# Nanobody design against a dinitrogenase iron-molybdenum cofactor biosynthesis domain-containing protein

A glutamate on a helix marked this site, putting a negative charge beside a nonpolar patch and a neighbouring strand. The target was a dinitrogenase iron-molybdenum cofactor biosynthesis domain-containing protein from Nautiliaceae, possibly a single domain of it, and the binder was a 121-residue nanobody. All structures and binding outcomes here came from computation, not measurement.

Target sequence: MKIAFPTNNKKTIAQHIGLSKGFLIVDTDTNEKIYLENPVMKEVQEKHIKLNGDCGEHGLGTGRVVPPMLKEAGVDAFVGREFGEGMLGNLEYVGIKTIVTDETDIDSFIKNFKI

Starting nanobody: QVQLVESGGGLVQAGGSLRLSCAASGFTFRILIIWWYRQAPGKEREWVAAIGTRYGLTWYADSVKGRFTISRDNAKNTVYLQMNSLKPEDTAVYYCNVQAYVSSTTVETYWGQGTQVTVSA

Here is the predicted structure of the unmutated complex.
């Protein structure tokens, strides 16, 4: 099973699922890990774009960009602290499960994820 | 070295058609997904269409659905955006964006320089 986590440091689950620097994908059967760079955040860093609050990247549409990217990477589930309705709908459309958690540590989440 | 070269932009009258191309070269590993974005003057950049390389799935923004078609030539590593029934509000710089593996464990993102599309009334 391939589980994706929004992350800024490859260790903890980021608070904002669409504004993390990237996504860590963990295969729970093989323990292989793949890191996907968030294309939205690369543009923000390179162009020094300032983000105000939780607005969605001024039309970059992270809720529409992230689900196709994760689907093409073979992700089965996406873990986050909270999900907006748009993101939930787009994830469901491509067949990716959403898991809400209070855990902050990715390795701890995977250890408690029993299968 | 990785290169993305957009082409096919230009001036066209409303109701006309254009075909954009994004030629990708210098990628050592598999491309994951290819996007078209656009940015009109005074507006924020927005995504337009996407095509995945694994399942061949396509996605479209509501504003272009039914008028634009994204397609891919795997042999040439080239993606096309066929734009039909063009409207003045389609006027923008169109950008190619590629997400590709740079190693077995890392996917990175690349932007093209953009191509201008101008639709006159």

Numbering is sequential along each chain rather than by an antibody scheme, and all substitutions were in the binder. Initially, CDR1 and CDR2 met the target helix around Pro68 and Glu72, while CDR3 followed the target strand from Ile34 to Glu37. Each candidate was built from and compared with the working design, the best one so far.

## 1. N97G

Asn97 in CDR3 only grazed target Pro39. With glycine there, computed binding went up, and this became the working design. Gly97 made no lasting contact, but binder Arg45 gained a hydrogen bond to the backbone of target Leu60, and binder Thr109 one to target Glu37. The benefit may have been indirect.

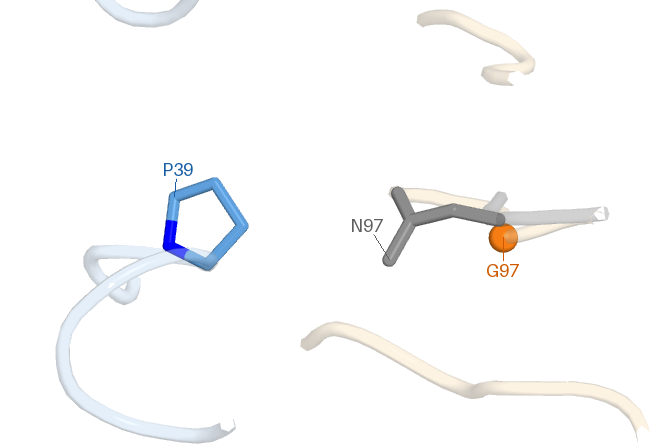
N97G near target Pro39, with the old side chain gray, the new residue orange and the target's residues blue. Dashes in these pictures mark polar contacts in a single prediction; a bond that most other predictions lack is treated as absent in the text.

## 2. G52H, Q99V, T109Y

Gly52 in CDR2 brushed target Glu72. In CDR3, Gln99 lay against target Pro39 and Met69, and both it and Thr109 hydrogen-bonded to target Glu37. Predicted affinity fell sharply. In a different pose, His52 met target Pro68, Val99 target Val65, and Tyr109 target Pro39, Val40 and Glu43. Losing the bonds to the strand may have unseated CDR3.

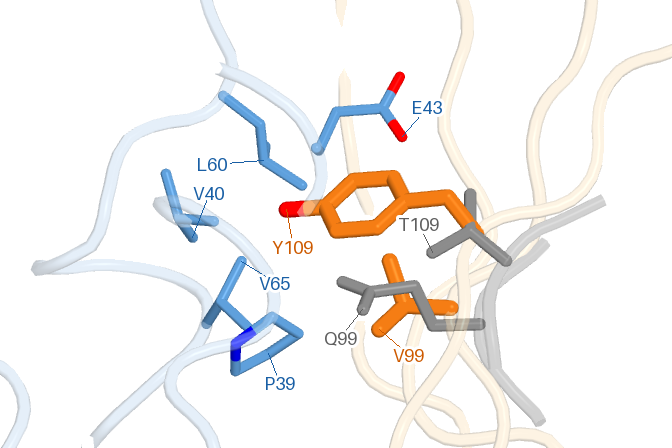
T109Y and Q99V near target Pro39, Glu43 and Val65, with the old binder laid onto the new pose.

## 3. Q99W

Tryptophan replaced binder Gln99, which touched target Pro39, Met69 and the Glu37 backbone. The substitution was predicted to be very harmful. Trp99 kept those contacts and added target Leu36 and Ala73, but binder Leu32 lost target Glu72 and Ala73, and binder Ile33 changed partners. In this background, the large ring may have displaced CDR1.

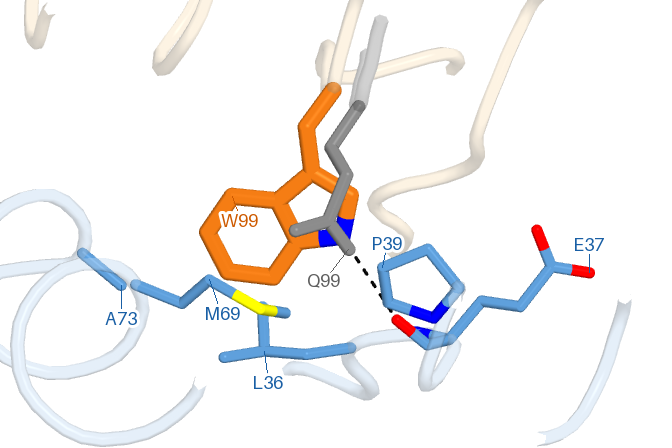
Q99W among target Leu36, Glu37, Pro39, Met69 and Ala73.

## 4. R54L, Y55F, T105V

In CDR2, Arg54 made a backbone hydrogen bond to target Glu72, and Tyr55 skimmed target Lys71 and Glu72. In CDR3, Thr105 paired backbones with target Tyr35. Computed binding went down. Leu54 kept its bond and Phe55 settled against the helix, but Val105 traded the pairing for contact with target Glu32, possibly loosening the hold on the strand.

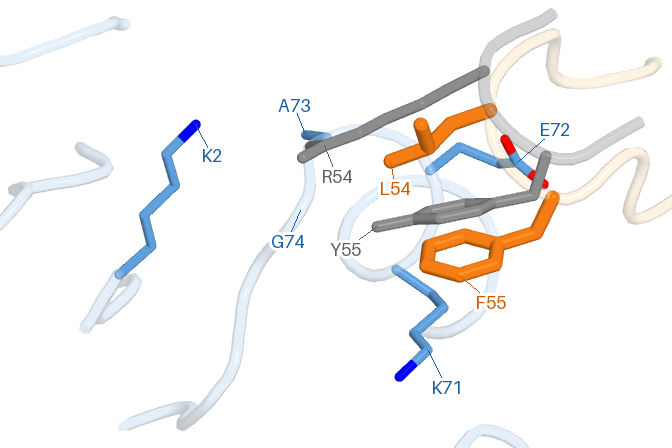
R54L and Y55F near target Lys2, Lys71 and Glu72.

## 5. L32F, T105K, T109E

Leu32 in CDR1 rested on target Glu72 and Ala73, while binder Thr105 and Thr109 hydrogen-bonded along the target strand. Predicted affinity fell steeply, and no reliable pose emerged. Glu109 may have been repelled by target Glu37, though its effect could not be separated from the others.

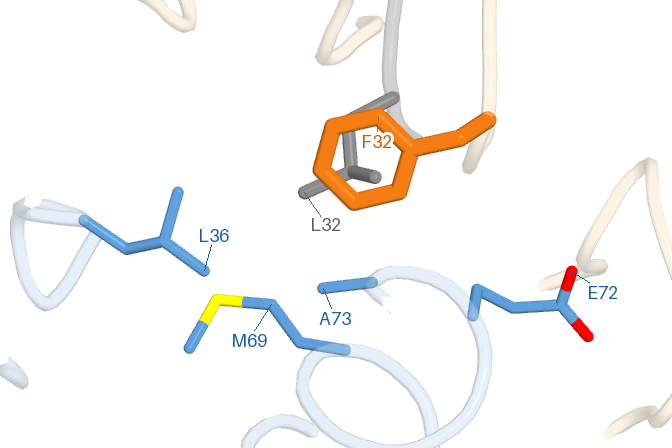
L32F near target Leu36, Met69, Glu72 and Ala73.

## 6. Y101F

Tyr101 in CDR3 leaned on target Ile34. Removing its hydroxyl was predicted to be harmless, but brought no gain and was not kept. Phe101 made the same contact, suggesting that the ring was what suited this nonpolar partner.

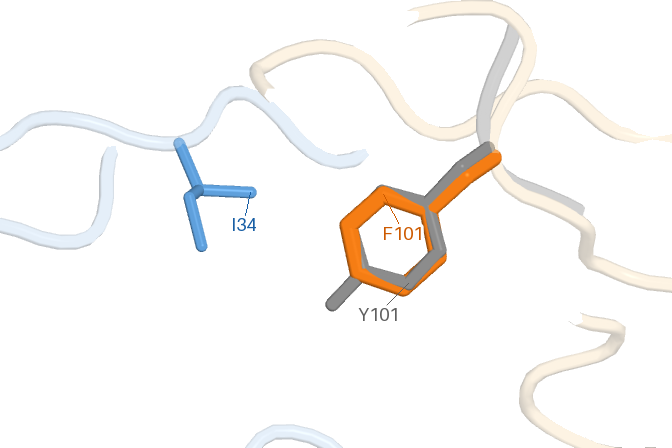
Y101F beside target Ile34.

## 7. W59H, T105F, T106M

Trp59 in CDR2 covered target Pro68 and Glu72. Binder Thr105 paired with the backbone of target Tyr35, which binder Thr106 hardly reached. The combination was predicted to be harmful. Phe105 kept the pairing and Met106 packed against that tyrosine, but His59 held only target Pro68. The smaller, more polar ring may have covered the helix less well.

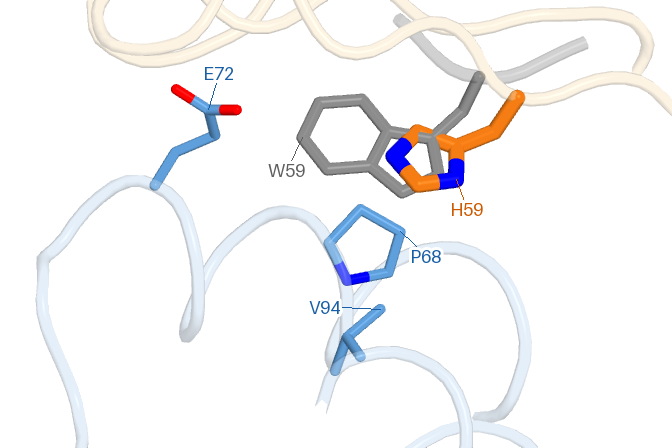
W59H near target Pro68, Glu72 and Val94.

## 8. T53K

Thr53 in CDR2 had only marginal contact with target Glu72. With lysine in its place, computed binding went down. Lys53 formed no salt bridge despite the nearby opposite charge, and binder Arg45 lost target Leu60. The local contacts did not explain the decline.

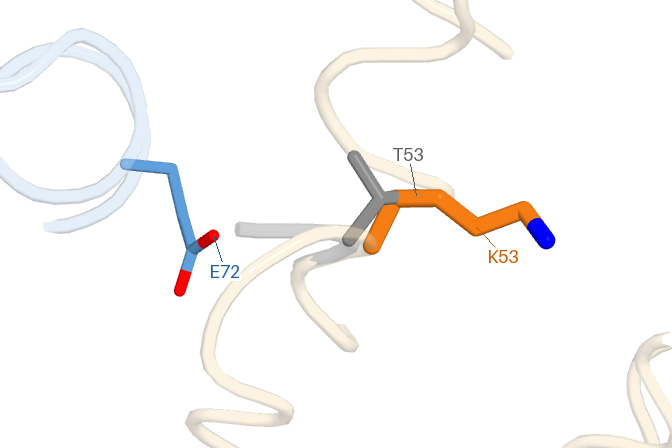
T53K beside target Glu72.

## 9. R54G

Binder Arg54 bonded to target Glu72 through the backbone. Predicted affinity was about unchanged with glycine, and the working design retained arginine. Gly54 preserved the bond, while binder Leu57 gained helix contacts and binder Trp59 lost target Glu72. The arginine side chain appeared dispensable in this pose.

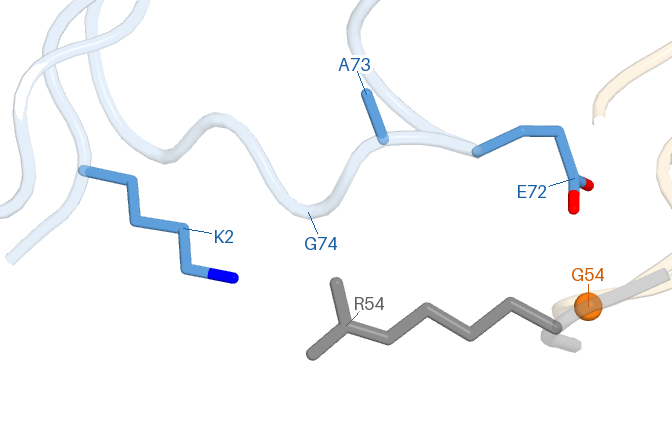
R54G near target Lys2, Glu72, Ala73 and Gly74.

## 10. G97N, Q99W, T109K

In CDR3, Gly97 had no stable partner, Gln99 touched target Glu37, Pro39 and Met69, and Thr109 contacted target Glu37, Pro39 and Lys42. Predicted affinity rose greatly, making this the working design.

The pose shifted. The restored Asn97 made no steady contact, Trp99 lay against target Leu36, Pro39 and Met69, and Lys109 formed a salt bridge with target Glu37. Binder Leu32, Ile33 and Trp35 also gained contacts on that nonpolar patch. Since Q99W alone had been very harmful in the predictions, the ring's value apparently depended on Lys109, Asn97 or both. No single substitution could take the credit.

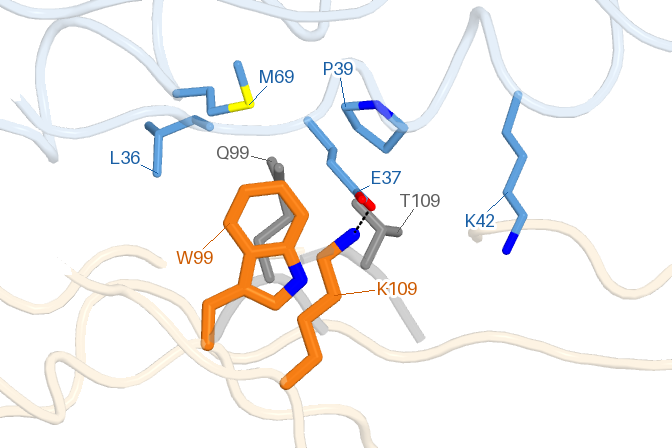
Q99W and T109K among target Leu36, Glu37, Pro39, Lys42 and Met69.

## 11. G56A, L57Y, W99D

Gly56 and Leu57 in CDR2 made backbone hydrogen bonds to target Glu72, with Leu57 also lying along the helix. Binder Trp99 covered the nonpolar patch. Computed binding went far down. Ala56 and Tyr57 kept their contacts, and Tyr57 added target Val94, but Asp99 had no stable partner. Putting a small, charged residue at the patch was the likeliest cause.

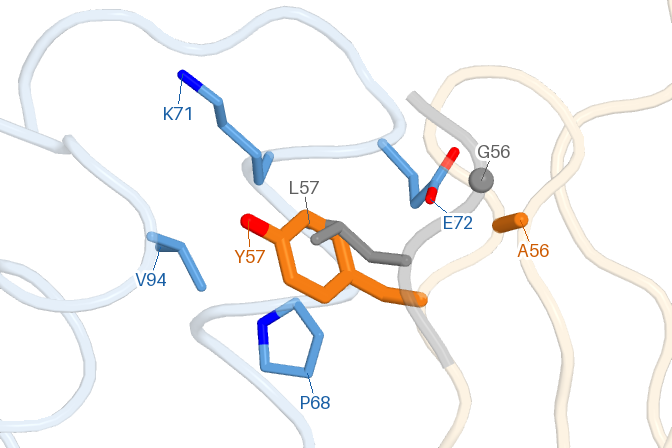
L57Y and G56A near target Pro68, Lys71, Glu72 and Val94.

## 12. R54Y, L57I, Y101F

Binder Arg54 now rested on target Glu72 and Gly74 and bonded to the Glu72 backbone, despite sitting near target Lys2. Binder Leu57 lay on the helix, and Tyr101 on target Ile34. Predicted affinity fell. Ile57 and Phe101 preserved their contacts, whereas Tyr54 kept only its backbone bond. Arginine's side chain may have mattered more in the shifted pose.

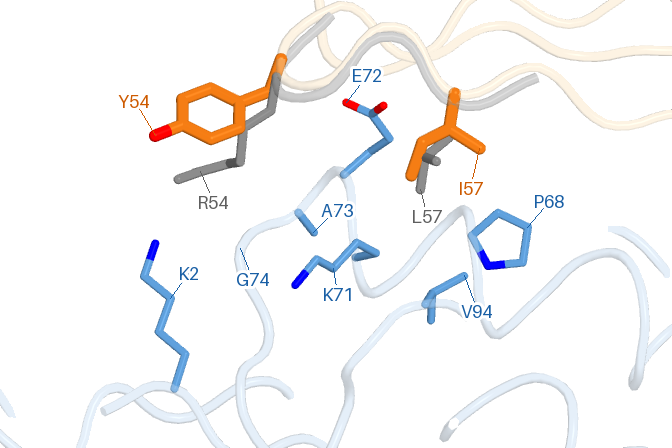
L57I and R54Y near target Pro68, Lys71, Glu72 and Gly74.

## 13. Y55R, L57Y, W59Y

Binder Tyr55, Leu57 and Trp59 lined the target helix between Val65 and Glu72. Replacing them together was predicted to be severely harmful. The complex could not be modelled with confidence, so disrupted CDR2 packing remained only a plausible explanation.

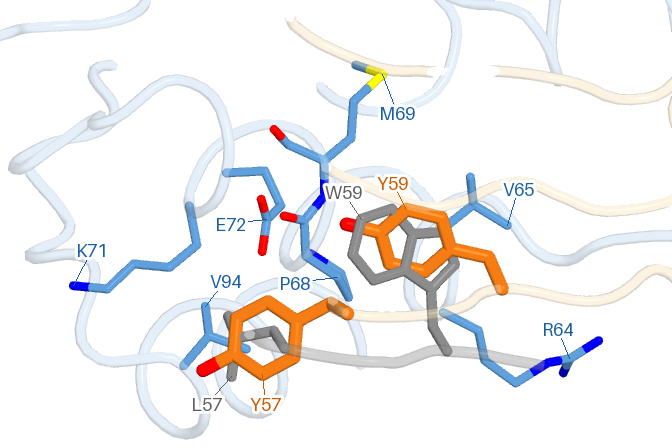
W59Y and L57Y near target Val65, Pro68, Met69 and Glu72.

## 14. R54L, Y55F, K109R

Binder Arg54 and Tyr55 both contacted target Glu72, and binder Lys109 paired with target Glu37. Computed binding went down sharply, leaving the binder's placement uncertain. Keeping a ring at 55 and a positive charge at 109 was not enough, and the responsible substitution could not be identified.

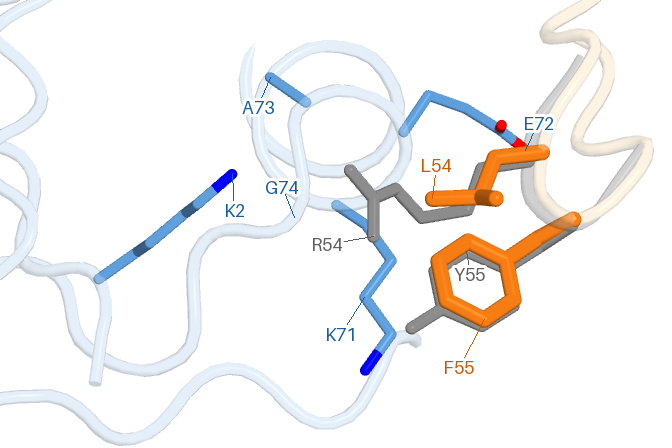
R54L and Y55F near target Lys71, Glu72 and Gly74, overlaid on the earlier pose.

## 15. Y55E

Binder Tyr55 lay against target Lys71 and Glu72, with a backbone hydrogen bond to the latter. Glutamate there made predicted affinity fall steeply, and no dependable pose was found. The substitution probably both removed useful ring packing and brought a repelling charge beside target Glu72.

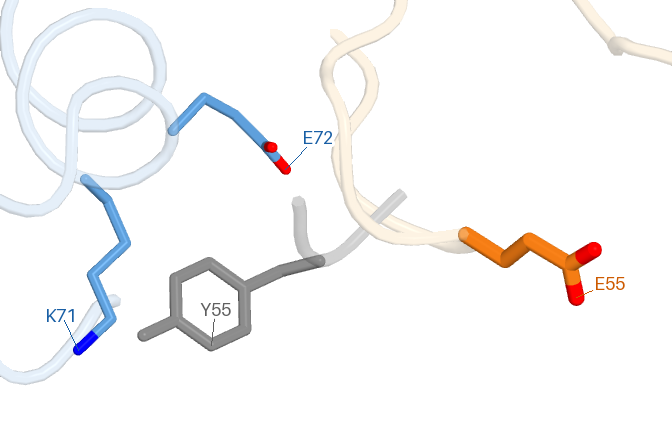
Y55E beside target Lys71 and Glu72, overlaid on the earlier pose.

## 16. I33L, T105Y, K109N

Binder Ile33 touched target Met69, Thr105 touched target Glu32, and Lys109 held the salt bridge to target Glu37. This candidate's substitutions were predicted to be very harmful. The pose moved, bringing Leu33 to target Val65, Tyr105 to target Ile34 and Leu36, and Asn109 to target Glu43. Losing the salt bridge may have let the binder slide.

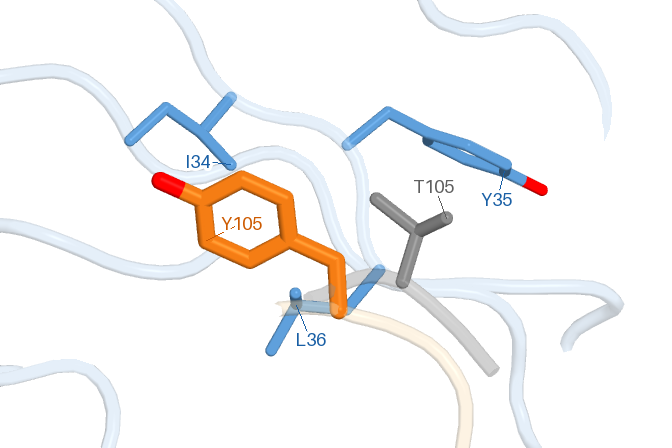
T105Y near target Ile34, Tyr35 and Leu36, with the old binder laid onto the new pose.

## 17. L32Y, T53H, S104Y

Binder Leu32 nestled against target Leu36, Glu72 and Ala73. Thr53 made a backbone hydrogen bond to target Glu72, and Ser104 bonded to target Glu32. Computed binding went down greatly, with no trustworthy pose to inspect. The bulkier rings may have crowded the interface.

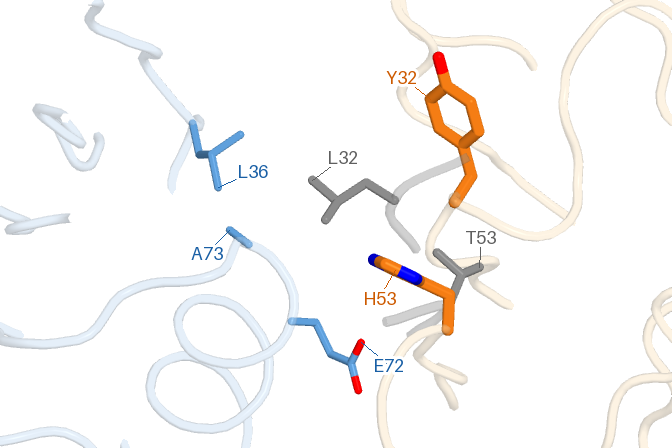
L32Y and T53H near target Leu36, Glu72 and Ala73, overlaid on the earlier pose.

## What this target wants from a binder

Candidate 10 was the best overall, with predicted affinity far above the start and a confidently modelled interface. Because position 97 returned to asparagine, it differed from the start only by Q99W and T109K.

Final nanobody: QVQLVESGGGLVQAGGSLRLSCAASGFTFRILIIWWYRQAPGKEREWVAAIGTRYGLTWYADSVKGRFTISRDNAKNTVYLQMNSLKPEDTAVYYCNVWAYVSSTTVEKYWGQGTQVTVSA

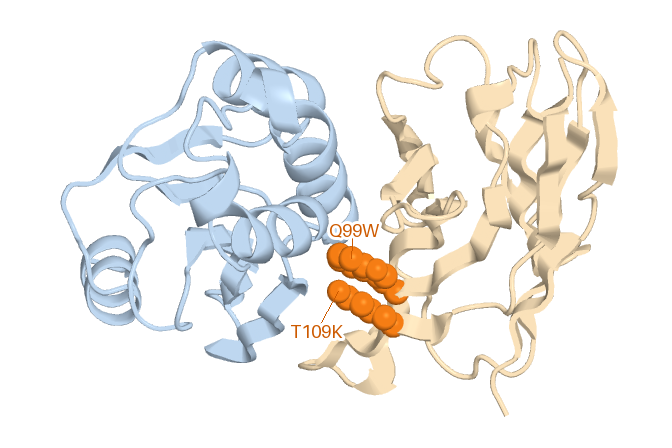
The final complex, with the target pale blue, the binder pale orange and the Q99W and T109K side chains as orange spheres.

In CDR3, the predictions favored tryptophan at 99 over target Leu36, Pro39 and Met69, together with lysine at 109 beside target Glu37 and asparagine at 97. These are best treated as a set. Binder position 101 accepted either tyrosine or phenylalanine against target Ile34.

Along the helix, the favored design kept nonpolar Leu32, Ile33, Trp35, Leu57 and Trp59, although none was tested alone. The binder backbone from 53 to 57 hydrogen-bonded to target Glu72, with the Arg54 and Tyr55 side chains packed alongside.

The predictions argued against glutamate at binder position 55 and, in the earlier pose, lysine at 53. Combined substitutions gave less certain warnings against acids at 99 or 109, larger rings at 32 and smaller ones at 59. Added packing at one residue did not ensure better computed binding, particularly when its neighbours lost their contacts.